The target is the copper resistance protein CopZ from Jeotgalibaca.

Target sequence: MAVEIKIDGMKCEGCATTVKERFESIEGVTNVTVDREAKKAVVDSSRPIEELEFSNALAETKFTVVK

Starting antibody Fv, with each chain numbered sequentially: VH: QVQLVQSGAEVKKPGSSVKVSCKASGYTFTYYLIHWVRQAPGQGLEWIGVIMPHLGLAAYNQKFKGRATITADKSTSTAYMELSSLRSEDTAVYYCARDTVYKTSDGYGLVVWGQGTLVTVSS VL: QIQLTQSPSSLSASVGDRVTITCSASSSVYLLYWYQQKPGKAPKAWIYKASNLQSGVPSRFSGSGSGTDYTLTISSLQPEDFATYYCQQRLVESWTFGGGTKVEIK

A model of the two together, with the target as the first chain:
């Protein structure tokens, strides 16, 4: 299953890599494709991922999940 | 070392409120979720809710919506669970537990628990 | 809300026995965890994602299952394994625990 997550604060070249790594460490995530210019990530998973899980995965970064 | 230290036991009358504290140490408080789980005497575990301290966002088991309030104070690294309109069925040990949404060396789920707080509701 | 039914609710066994306990969900779940709890103590994380042992859990423990039916097995019961075991699921809208299985010495 796949979901699209809007992300604010990805202003740098390495930002997409960081978001990808953080989301891929969530239990059940199988692939993450980040589009920095579109300010979003497409997250493939073997289960539904809760909104709090995405937000918490970015807690130590300057990036935020937005609606 | 990672620790969650809870406030002491409380005896309450029906209709009153209780507020249990859970002080975190040994890690960055805002990086992890805090869950609240209770266990009535001789019974199983029951999930109350969760807070994301970074943003102050809480979610609740529907059974406790309207009675439970979960908050966090980032300046003291302390989470709180307040339960109002107490009744005898609320007599239980209340636990806080740290959760991570991403893989750590400890795996996933509720690995770090507080010691528990006994709340007794009796008239 | 997903209900988790554990079976049996209690059992008596001897050191060295093979013990199997089950957890049945009312509908399919994705993340099933197991916790061990001894009297007067907080639960300990034991198994995550049905079959993965938490750090420090002895290899005599194993977990299996998918969908609605899950098991925890102790291949050769030891004195320190006498405890109550809880299954737990995490789904998008709620977390639930099973009712527990108490493993007692015979």
């Amino acid at each position: 299953m796949a979901v699209e997550i809007k992300i604010d604060g990805m202003k740098c070249e390495g930002c997409a890599t960081t978001v990808k790594e953080r989301f891929e460490s969530i239990e059940g995530v199988t692939n993450v494709t980040v589009d920095r210019e579109a300010k979003k990530a497409v997250v493939d998973s073997s289960r539904p991922i809760e909104e709090l899980e995405f937000s918490n995965a970015l807690a130590e970064t300057k990036f935020t999940v937005v609606k | 070392q990672v620790q969650l230290v809870q406030s002491g036991a409380e005896v309450k009358k029906p209709g009153s409120s209780v507020k249990v504290s859970c002080k975190a140490s040994g890690y960055t408080f805002t990086y992890y979720l805090i869950h609240w789980v209770r266990q009535a005497p001789g019974q199983g575990l029951e999930w109350i809710g969760v807070i994301m301290p970074h943003l102050g966002l809480a979610a609740y088991n529907q059974k406790f919506k309207g009675r439970a309030t979960i908050t966090a104070d980032k300046s003291t690294s302390t989470a709180y669970m307040e339960l109002s309109s107490l009744r005898s069925e609320d007599t239980a040990v209340y636990y806080c537990a740290r959760d991570t949404v991403y893989k750590t060396s400890d795996g996933y789920g509720l690995v770090v628990w507080g010691q528990g707080t006994l709340v007794t509701v009796s008239s | 809300q997903i209900q988790l039914t554990q079976s049996p609710s209690s059992l008596s066994a001897s050191v060295g026995d093979r013990v199997t306990i089950t957890c049945s969900a009312s509908s399919s779940v994705y993340l099933l965890y197991w916790y061990q709890q001894k009297p007067g103590k907080a639960p300990k994380a034991w198994i995550y994602k049905a079959s993965n042992l938490q750090s420090g859990v002895p290899s005599r423990f194993s977990g299996s299952g998918s969908g609605t039916d899950y098991t925890l097995t102790i291949s050769s019961l030891q004195p320190e394994d006498f405890a109550t075991y809880y299954c737990q699921q995490r789904l998008v809208e709620s977390w639930t625990f099973g009712g527990g299985t108490k493993v007692e010495i015979k």

All structures and binding outcomes here are computed predictions, not measurements.

## Trial 1

Q: What follows from mutating M to N at heavy position 52 and L to Y at light position 31?

A: Predicted affinity is lower than for the starting design. Heavy M52 lies against target L52, S55 and N56, and light L31 against target E27 and R47. A short, polar asparagine may cover its patch poorly, but the variant cannot be placed reliably, and either mutation could be responsible.

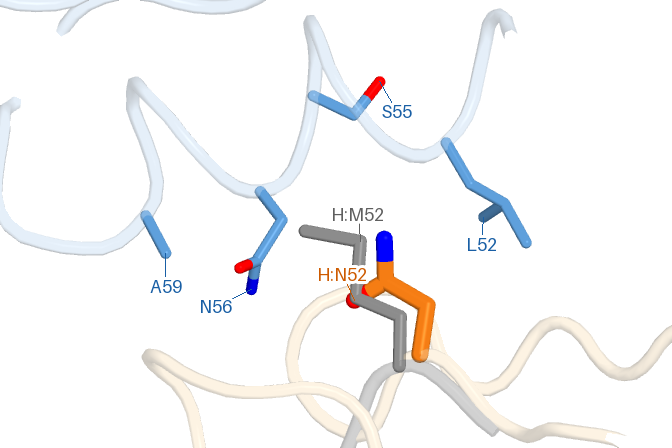
M to N at heavy position 52, overlaid on the earlier pose, with the old side chain gray, the new one orange and target L52, S55, N56 and A59 blue. Only one of the repeated predictions is pictured each time, with dashes for its possible hydrogen bonds; some don't hold up in repeat predictions, and the text doesn't count them.

## Trial 2

Q: How does L to Y at light position 31 fare alone?

A: It scores below the starting design, which remains the running best. The larger ring may not fit where leucine meets target E27 and R47, at least in this version of the antibody. There is no dependable structure to confirm that.

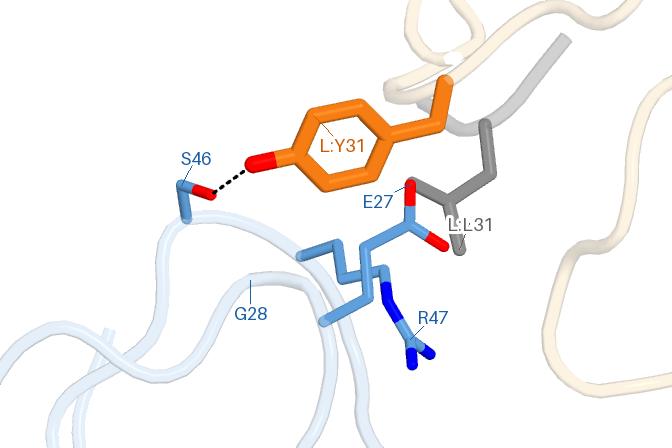
L to Y at light position 31, beside target E27, G28, S46 and R47.

## Trial 3

Q: What about L to H at heavy position 33 with V to Q at heavy position 101?

A: The modelled interaction gets much weaker. Heavy L33 and V101 both touch target N56, and the valine also reaches target E53 and A57. Two polar replacements plausibly disrupt this snug packing, although their positions are uncertain and their effects cannot be separated.

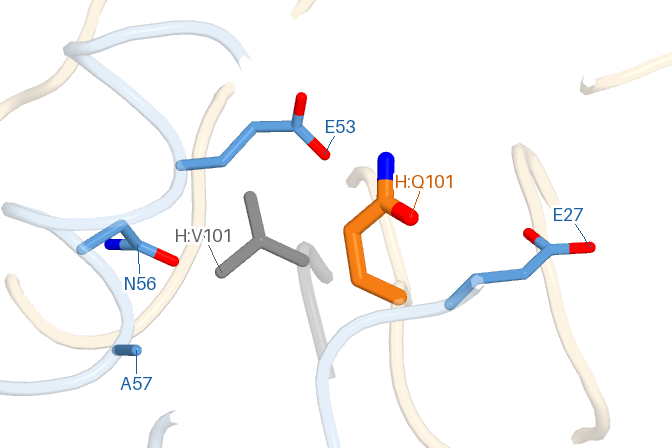
V to Q at heavy position 101, overlaid on the earlier pose near target E27, E53, N56 and A57.

## Trial 4

Q: What is the effect of Y to L at heavy position 102 plus Y to V at heavy position 108?

A: The modelled interface deteriorates sharply. Heavy Y102 rests on target S25 and A57, while heavy Y108 touches target E27 and hydrogen-bonds to the backbone of target S25. The replacements offer neither broad rings nor hydroxyls, which may be why no clear binding arrangement emerges.

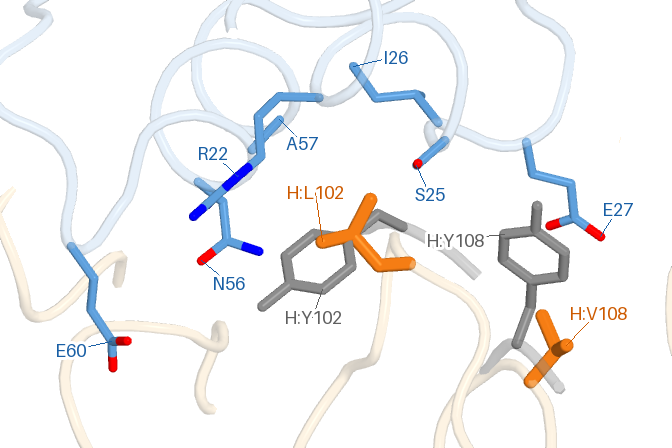
Y to L at heavy position 102 and Y to V at heavy position 108, with target residues including S25, E27 and A57.

## Trial 5

Q: How does H to Y at heavy position 54 combine with L to Y at light position 31?

A: Predicted affinity is much higher, and this becomes the running best. Heavy H54 touches only target A59, whereas Y54 extends to target E60 too. Light Y31 keeps leucine's contacts with target E27 and R47 and adds a hydrogen bond to target S46.

Elsewhere, new hydrogen bonds join heavy T30 to target E60, heavy K103 to the backbone of target E24, and the backbones of heavy V101 and target E27. Heavy Y108 loses its bond to target S25. Since only heavy Y54 separates this design from trial 2, it makes the difference when light Y31 is present, perhaps because its longer ring helps reseat the antibody.

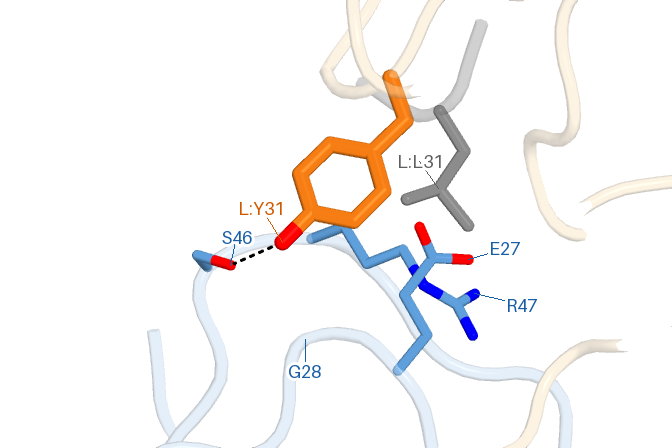
L to Y at light position 31, among target E27, G28, S46 and R47.

## Trial 6

Q: With both tyrosines carried forward, what do Y to E at light position 30 and V to N at light position 92 do?

A: The pair scores far below the running best. Light Y30 covers target M1, R47 and P48, and light V92 meets target E50. Glutamate could in principle pair with the arginine, but no trustworthy model shows this. Lost nonpolar surface at either position is a plausible cost.

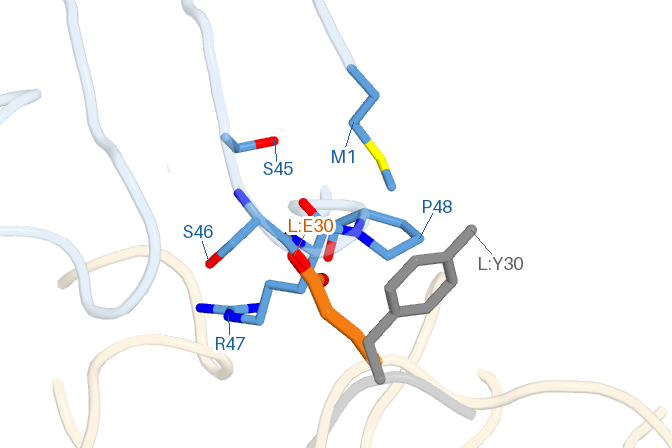
Y to E at light position 30, overlaid on the earlier pose near target M1, R47 and P48.

## Trial 7

Q: What happens with M to N at heavy position 52 by itself?

A: Predicted affinity is much lower. The new contacts are unresolved, but asparagine probably lacks the reach and nonpolar surface that let methionine lie across target L52, S55 and N56. This mutation may therefore also contribute to the result of trial 1.

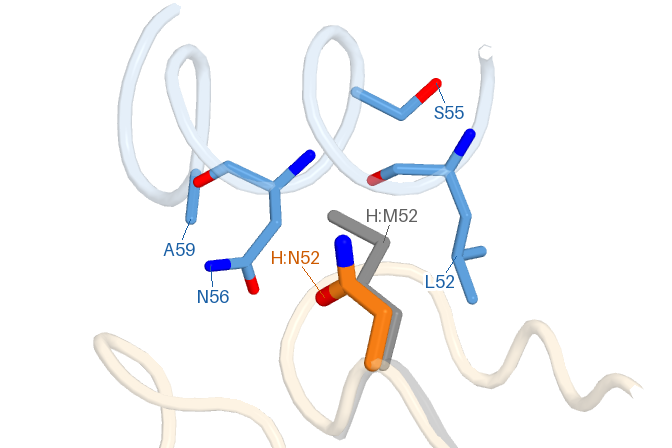
M to N at heavy position 52, overlaid on the earlier pose beside target L52, S55 and N56.

## Trial 8

Q: How does the design respond to Y to W at heavy position 108 and Y to P at light position 31?

A: The variant is far inferior by the score. Both tyrosines touch target E27, and light Y31 also engages target S46 and R47. Proline removes a ring and hydroxyl while constraining the loop, and tryptophan may crowd its site. Without a reliable structure, neither explanation can be singled out.

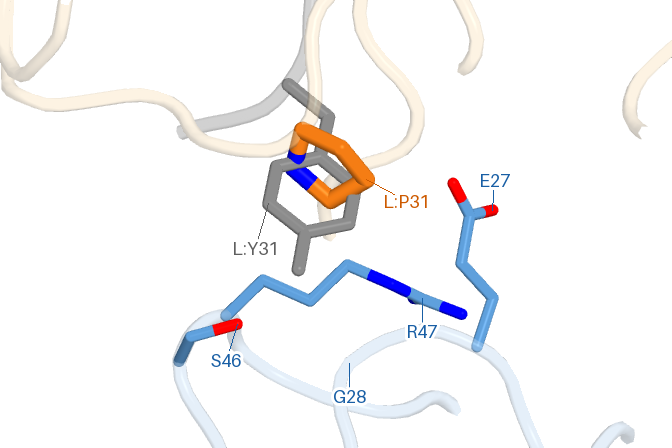
Y to P at light position 31, near target E27, S46 and R47.

## Trial 9

Q: What comes of Y to N at heavy position 108 together with Y to T at light position 30?

A: The modelled interaction gets far weaker. Small polar side chains probably cannot replace the ring of heavy Y108 against target E27, or that of light Y30 against target M1, R47 and P48. The variant's placement is uncertain, as is each mutation's share of the loss.

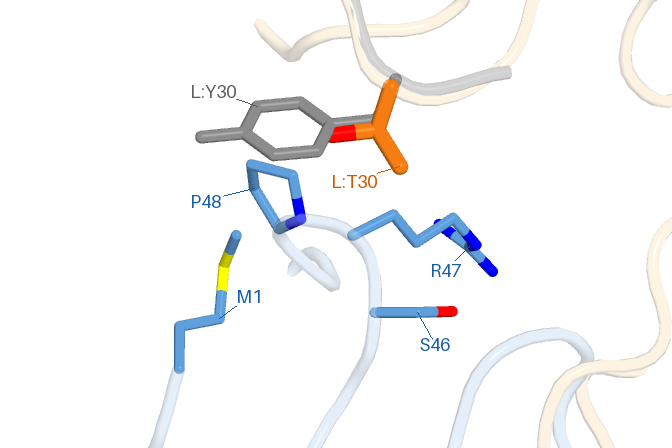
Y to T at light position 30, overlaid on the earlier pose by target M1, R47 and P48.

## Trial 10

Q: What does V to H at heavy position 101 do?

A: The modelled interface improves greatly, giving a new running best. Like valine, histidine makes a backbone-to-backbone hydrogen bond with target E27, so its own contacts do not explain the gain.

Around it, heavy K103 settles against target S25 and E27, and light L91 shifts from target P48 to E50. Target E27 loses its hydrogen bond with light Y33 and its packing against light K49. The larger side chain may act indirectly, by adjusting how the loops sit.

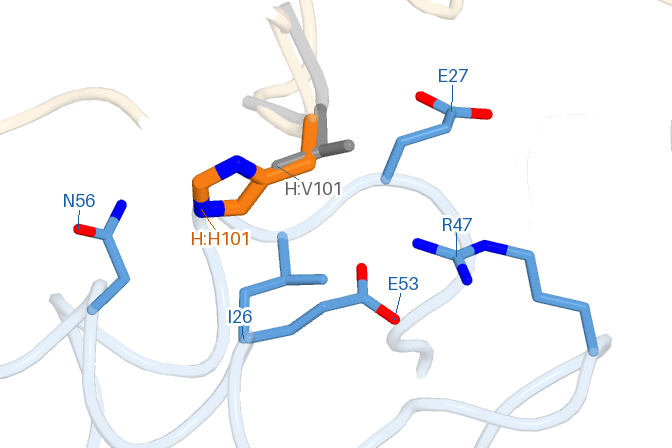
V to H at heavy position 101, with target I26, E27, R47, E53 and N56.

## Trial 11

Q: Keeping heavy H101, what results from M to L at heavy position 52 and Y to L at light position 31?

A: The variant scores far below the running best. Heavy L52 touches the same target residues as methionine, and light L31 keeps target R47 while adding E27. Farther away, heavy K103 loses its hydrogen bond to target E24 and its contact with target I26, and heavy T30 no longer lies against target E60. These losses may outweigh new hydrogen bonds from heavy Y54 to target T61 and heavy H101 to target E53.

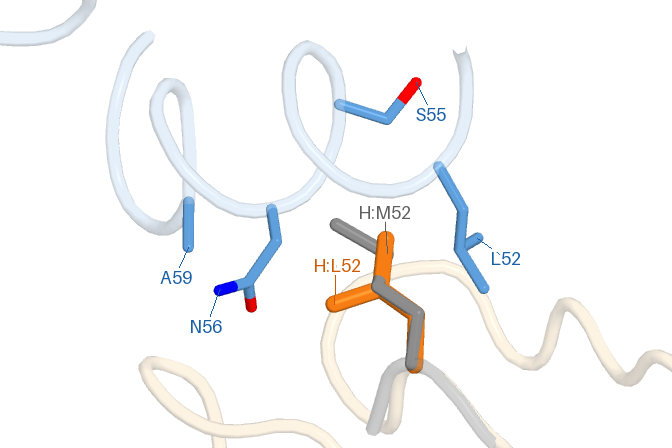
M to L at heavy position 52, facing target L52, S55, N56 and A59.

## Trial 12

Q: How does Y to Q at heavy position 32 turn out?

A: Predicted affinity is far lower. Either residue only grazes target N56, so direct contact explains little. Although the light chain gains contacts at target E27 and G28, heavy L33 parts from target L52, and heavy K103 from target I26 and E27. The tyrosine may support the shape of the binding loops.

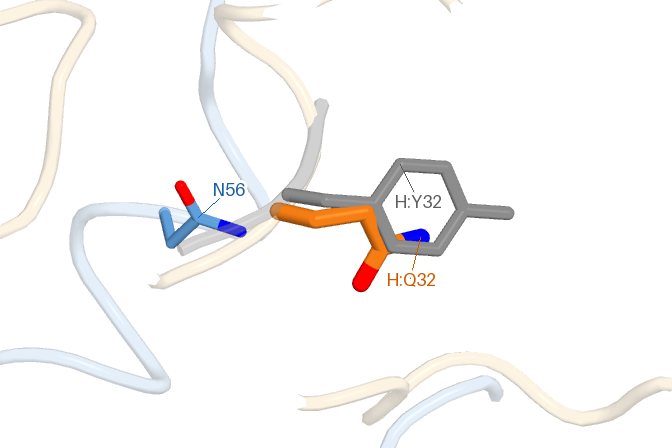
Y to Q at heavy position 32, near target N56.

## Trial 13

Q: What if M to L at heavy position 52 is the only mutation?

A: The modelled interaction gets much weaker. Leucine still meets target L52, S55 and N56, but heavy T30 loses packing with target E60, and heavy K103 loses its bond to target E24 and packing with S25, despite some light-chain gains. Branched leucine may seat the antibody differently from flexible methionine. Because this mutation suffices for a large drop, trial 11 says little about light position 31.

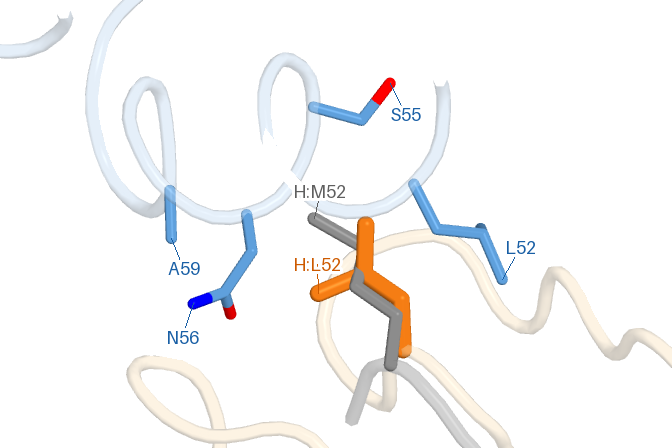
M to L at heavy position 52, beside target L52, S55 and N56.

## Trial 14

Q: Where does L to D at heavy position 33 leave the design?

A: It is far inferior by the score. Heavy L33 sits against target L52 and N56. Aspartate's contacts cannot be established, but burying a charge beside the target's leucine is likely to be costly.

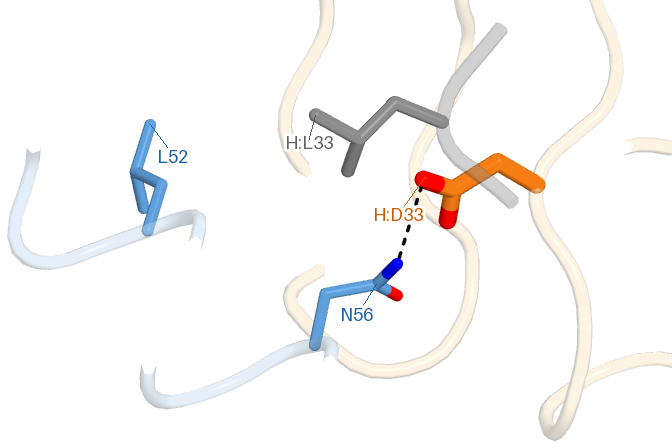
L to D at heavy position 33, with target L52 and N56.

## Trial 15

Q: What is the result of Y to T at heavy position 54?

A: The modelled interface deteriorates greatly. No convincing complex is predicted, and threonine is probably too short to span target A59 and E60 as tyrosine does. That fits trial 5, where tyrosine also outperforms the smaller histidine.

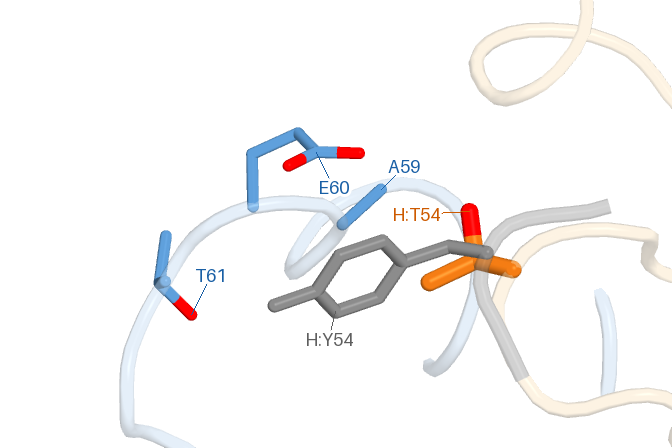
Y to T at heavy position 54, next to target A59, E60 and T61.

## Trial 16

Q: How does L to R at heavy position 33 compare with the running best?

A: It scores far below. Target E50 and E53 offer negative charges nearby, but the prediction gives arginine no secure placement. With both charges now disfavored here, the patch at target L52 and N56 appears to prefer a compact, nonpolar partner.

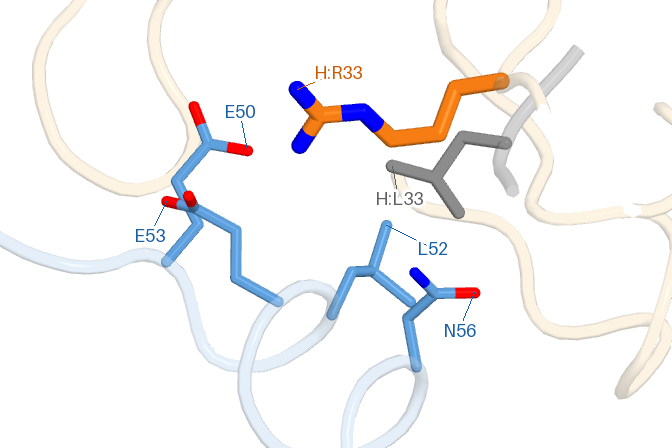
L to R at heavy position 33, among target E50, L52, E53 and N56.

## Trial 17

Q: What follows from Y to A at heavy position 54 with K to E at heavy position 103?

A: Predicted affinity is much lower. Heavy K103 hydrogen-bonds to the target backbone at E24, S25 and V29, using its own backbone for S25. Glutamate's side chain cannot donate such bonds and may be repelled by target E24 and E27. Alanine also removes the ring over target A59 and E60, so either mutation could account for this poorly defined complex.

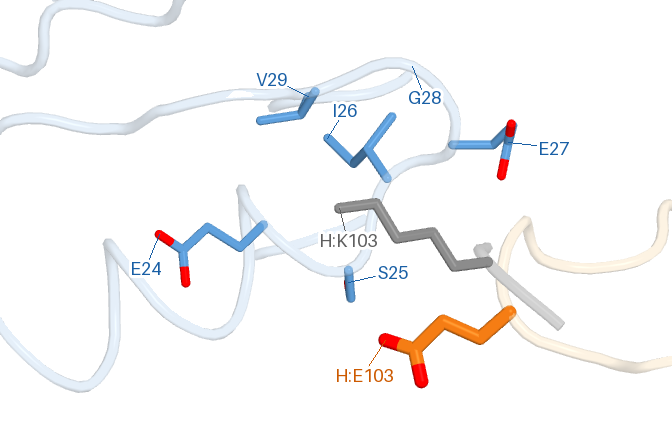
K to E at heavy position 103, overlaid on the earlier pose along target E24 through V29.

## Trial 18

Q: What do K to Y at heavy position 103 and E to H at light position 93 do together?

A: The modelled interaction gets far weaker. Light E93 sits near the like charge of target E50, yet it touches and hydrogen-bonds with both target E50 and L52. Histidine might ease the repulsion while disturbing those contacts, and heavy Y103 lacks lysine's flexible, charged tip. The new geometry is uncertain, and neither mutation is tested alone.

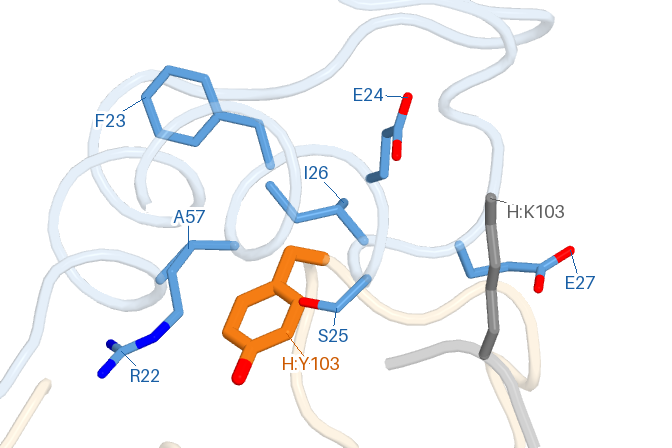
K to Y at heavy position 103, overlaid on the earlier pose near target E24, S25, I26 and E27.

## What the predictions favor

The best design overall comes from trial 10: VH: QVQLVQSGAEVKKPGSSVKVSCKASGYTFTYYLIHWVRQAPGQGLEWIGVIMPYLGLAAYNQKFKGRATITADKSTSTAYMELSSLRSEDTAVYYCARDTHYKTSDGYGLVVWGQGTLVTVSS VL: QIQLTQSPSSLSASVGDRVTITCSASSSVYYLYWYQQKPGKAPKAWIYKASNLQSGVPSRFSGSGSGTDYTLTISSLQPEDFATYYCQQRLVESWTFGGGTKVEIK

It scores far above the start and carries H to Y at heavy position 54, V to H at heavy position 101 and L to Y at light position 31.

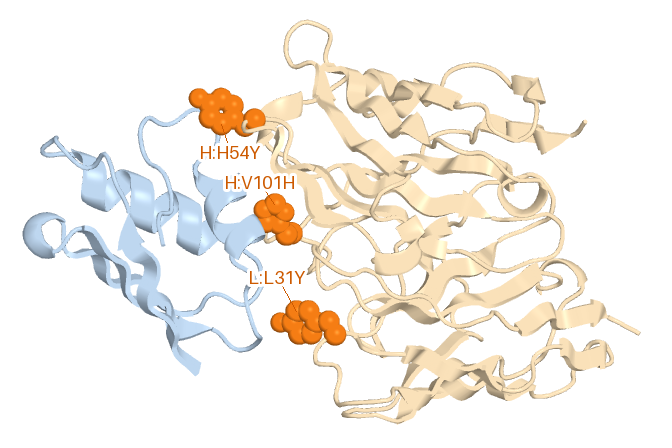
The whole final complex, with the target pale blue, the antibody pale orange and side chains that differ from the start as orange spheres.

The predictions favor nonpolar side chains against the target helix bearing L52, S55 and N56, supplied by heavy L33, M52 and L57. Beside them, they favor tyrosine at heavy position 54 across target A59 and E60, with heavy T30 adding a hydrogen bond. The target stretch from E24 to V29 appears to want hydrogen bonds to its backbone, provided by heavy K103 and H101. On the light chain, Y30 and Y31 cover the area around target R47, K49 pairs with target E27, and positions 91 to 93 meet target E50. Light Y31 is supported only in company with heavy Y54.

The predictions disfavor either charge at heavy position 33, asparagine or even leucine at heavy 52, a small residue at heavy 54, and glutamine in place of heavy Y32. Replacing heavy Y102, K103 or Y108, or light Y30, also looks risky, though that evidence comes only from paired mutations.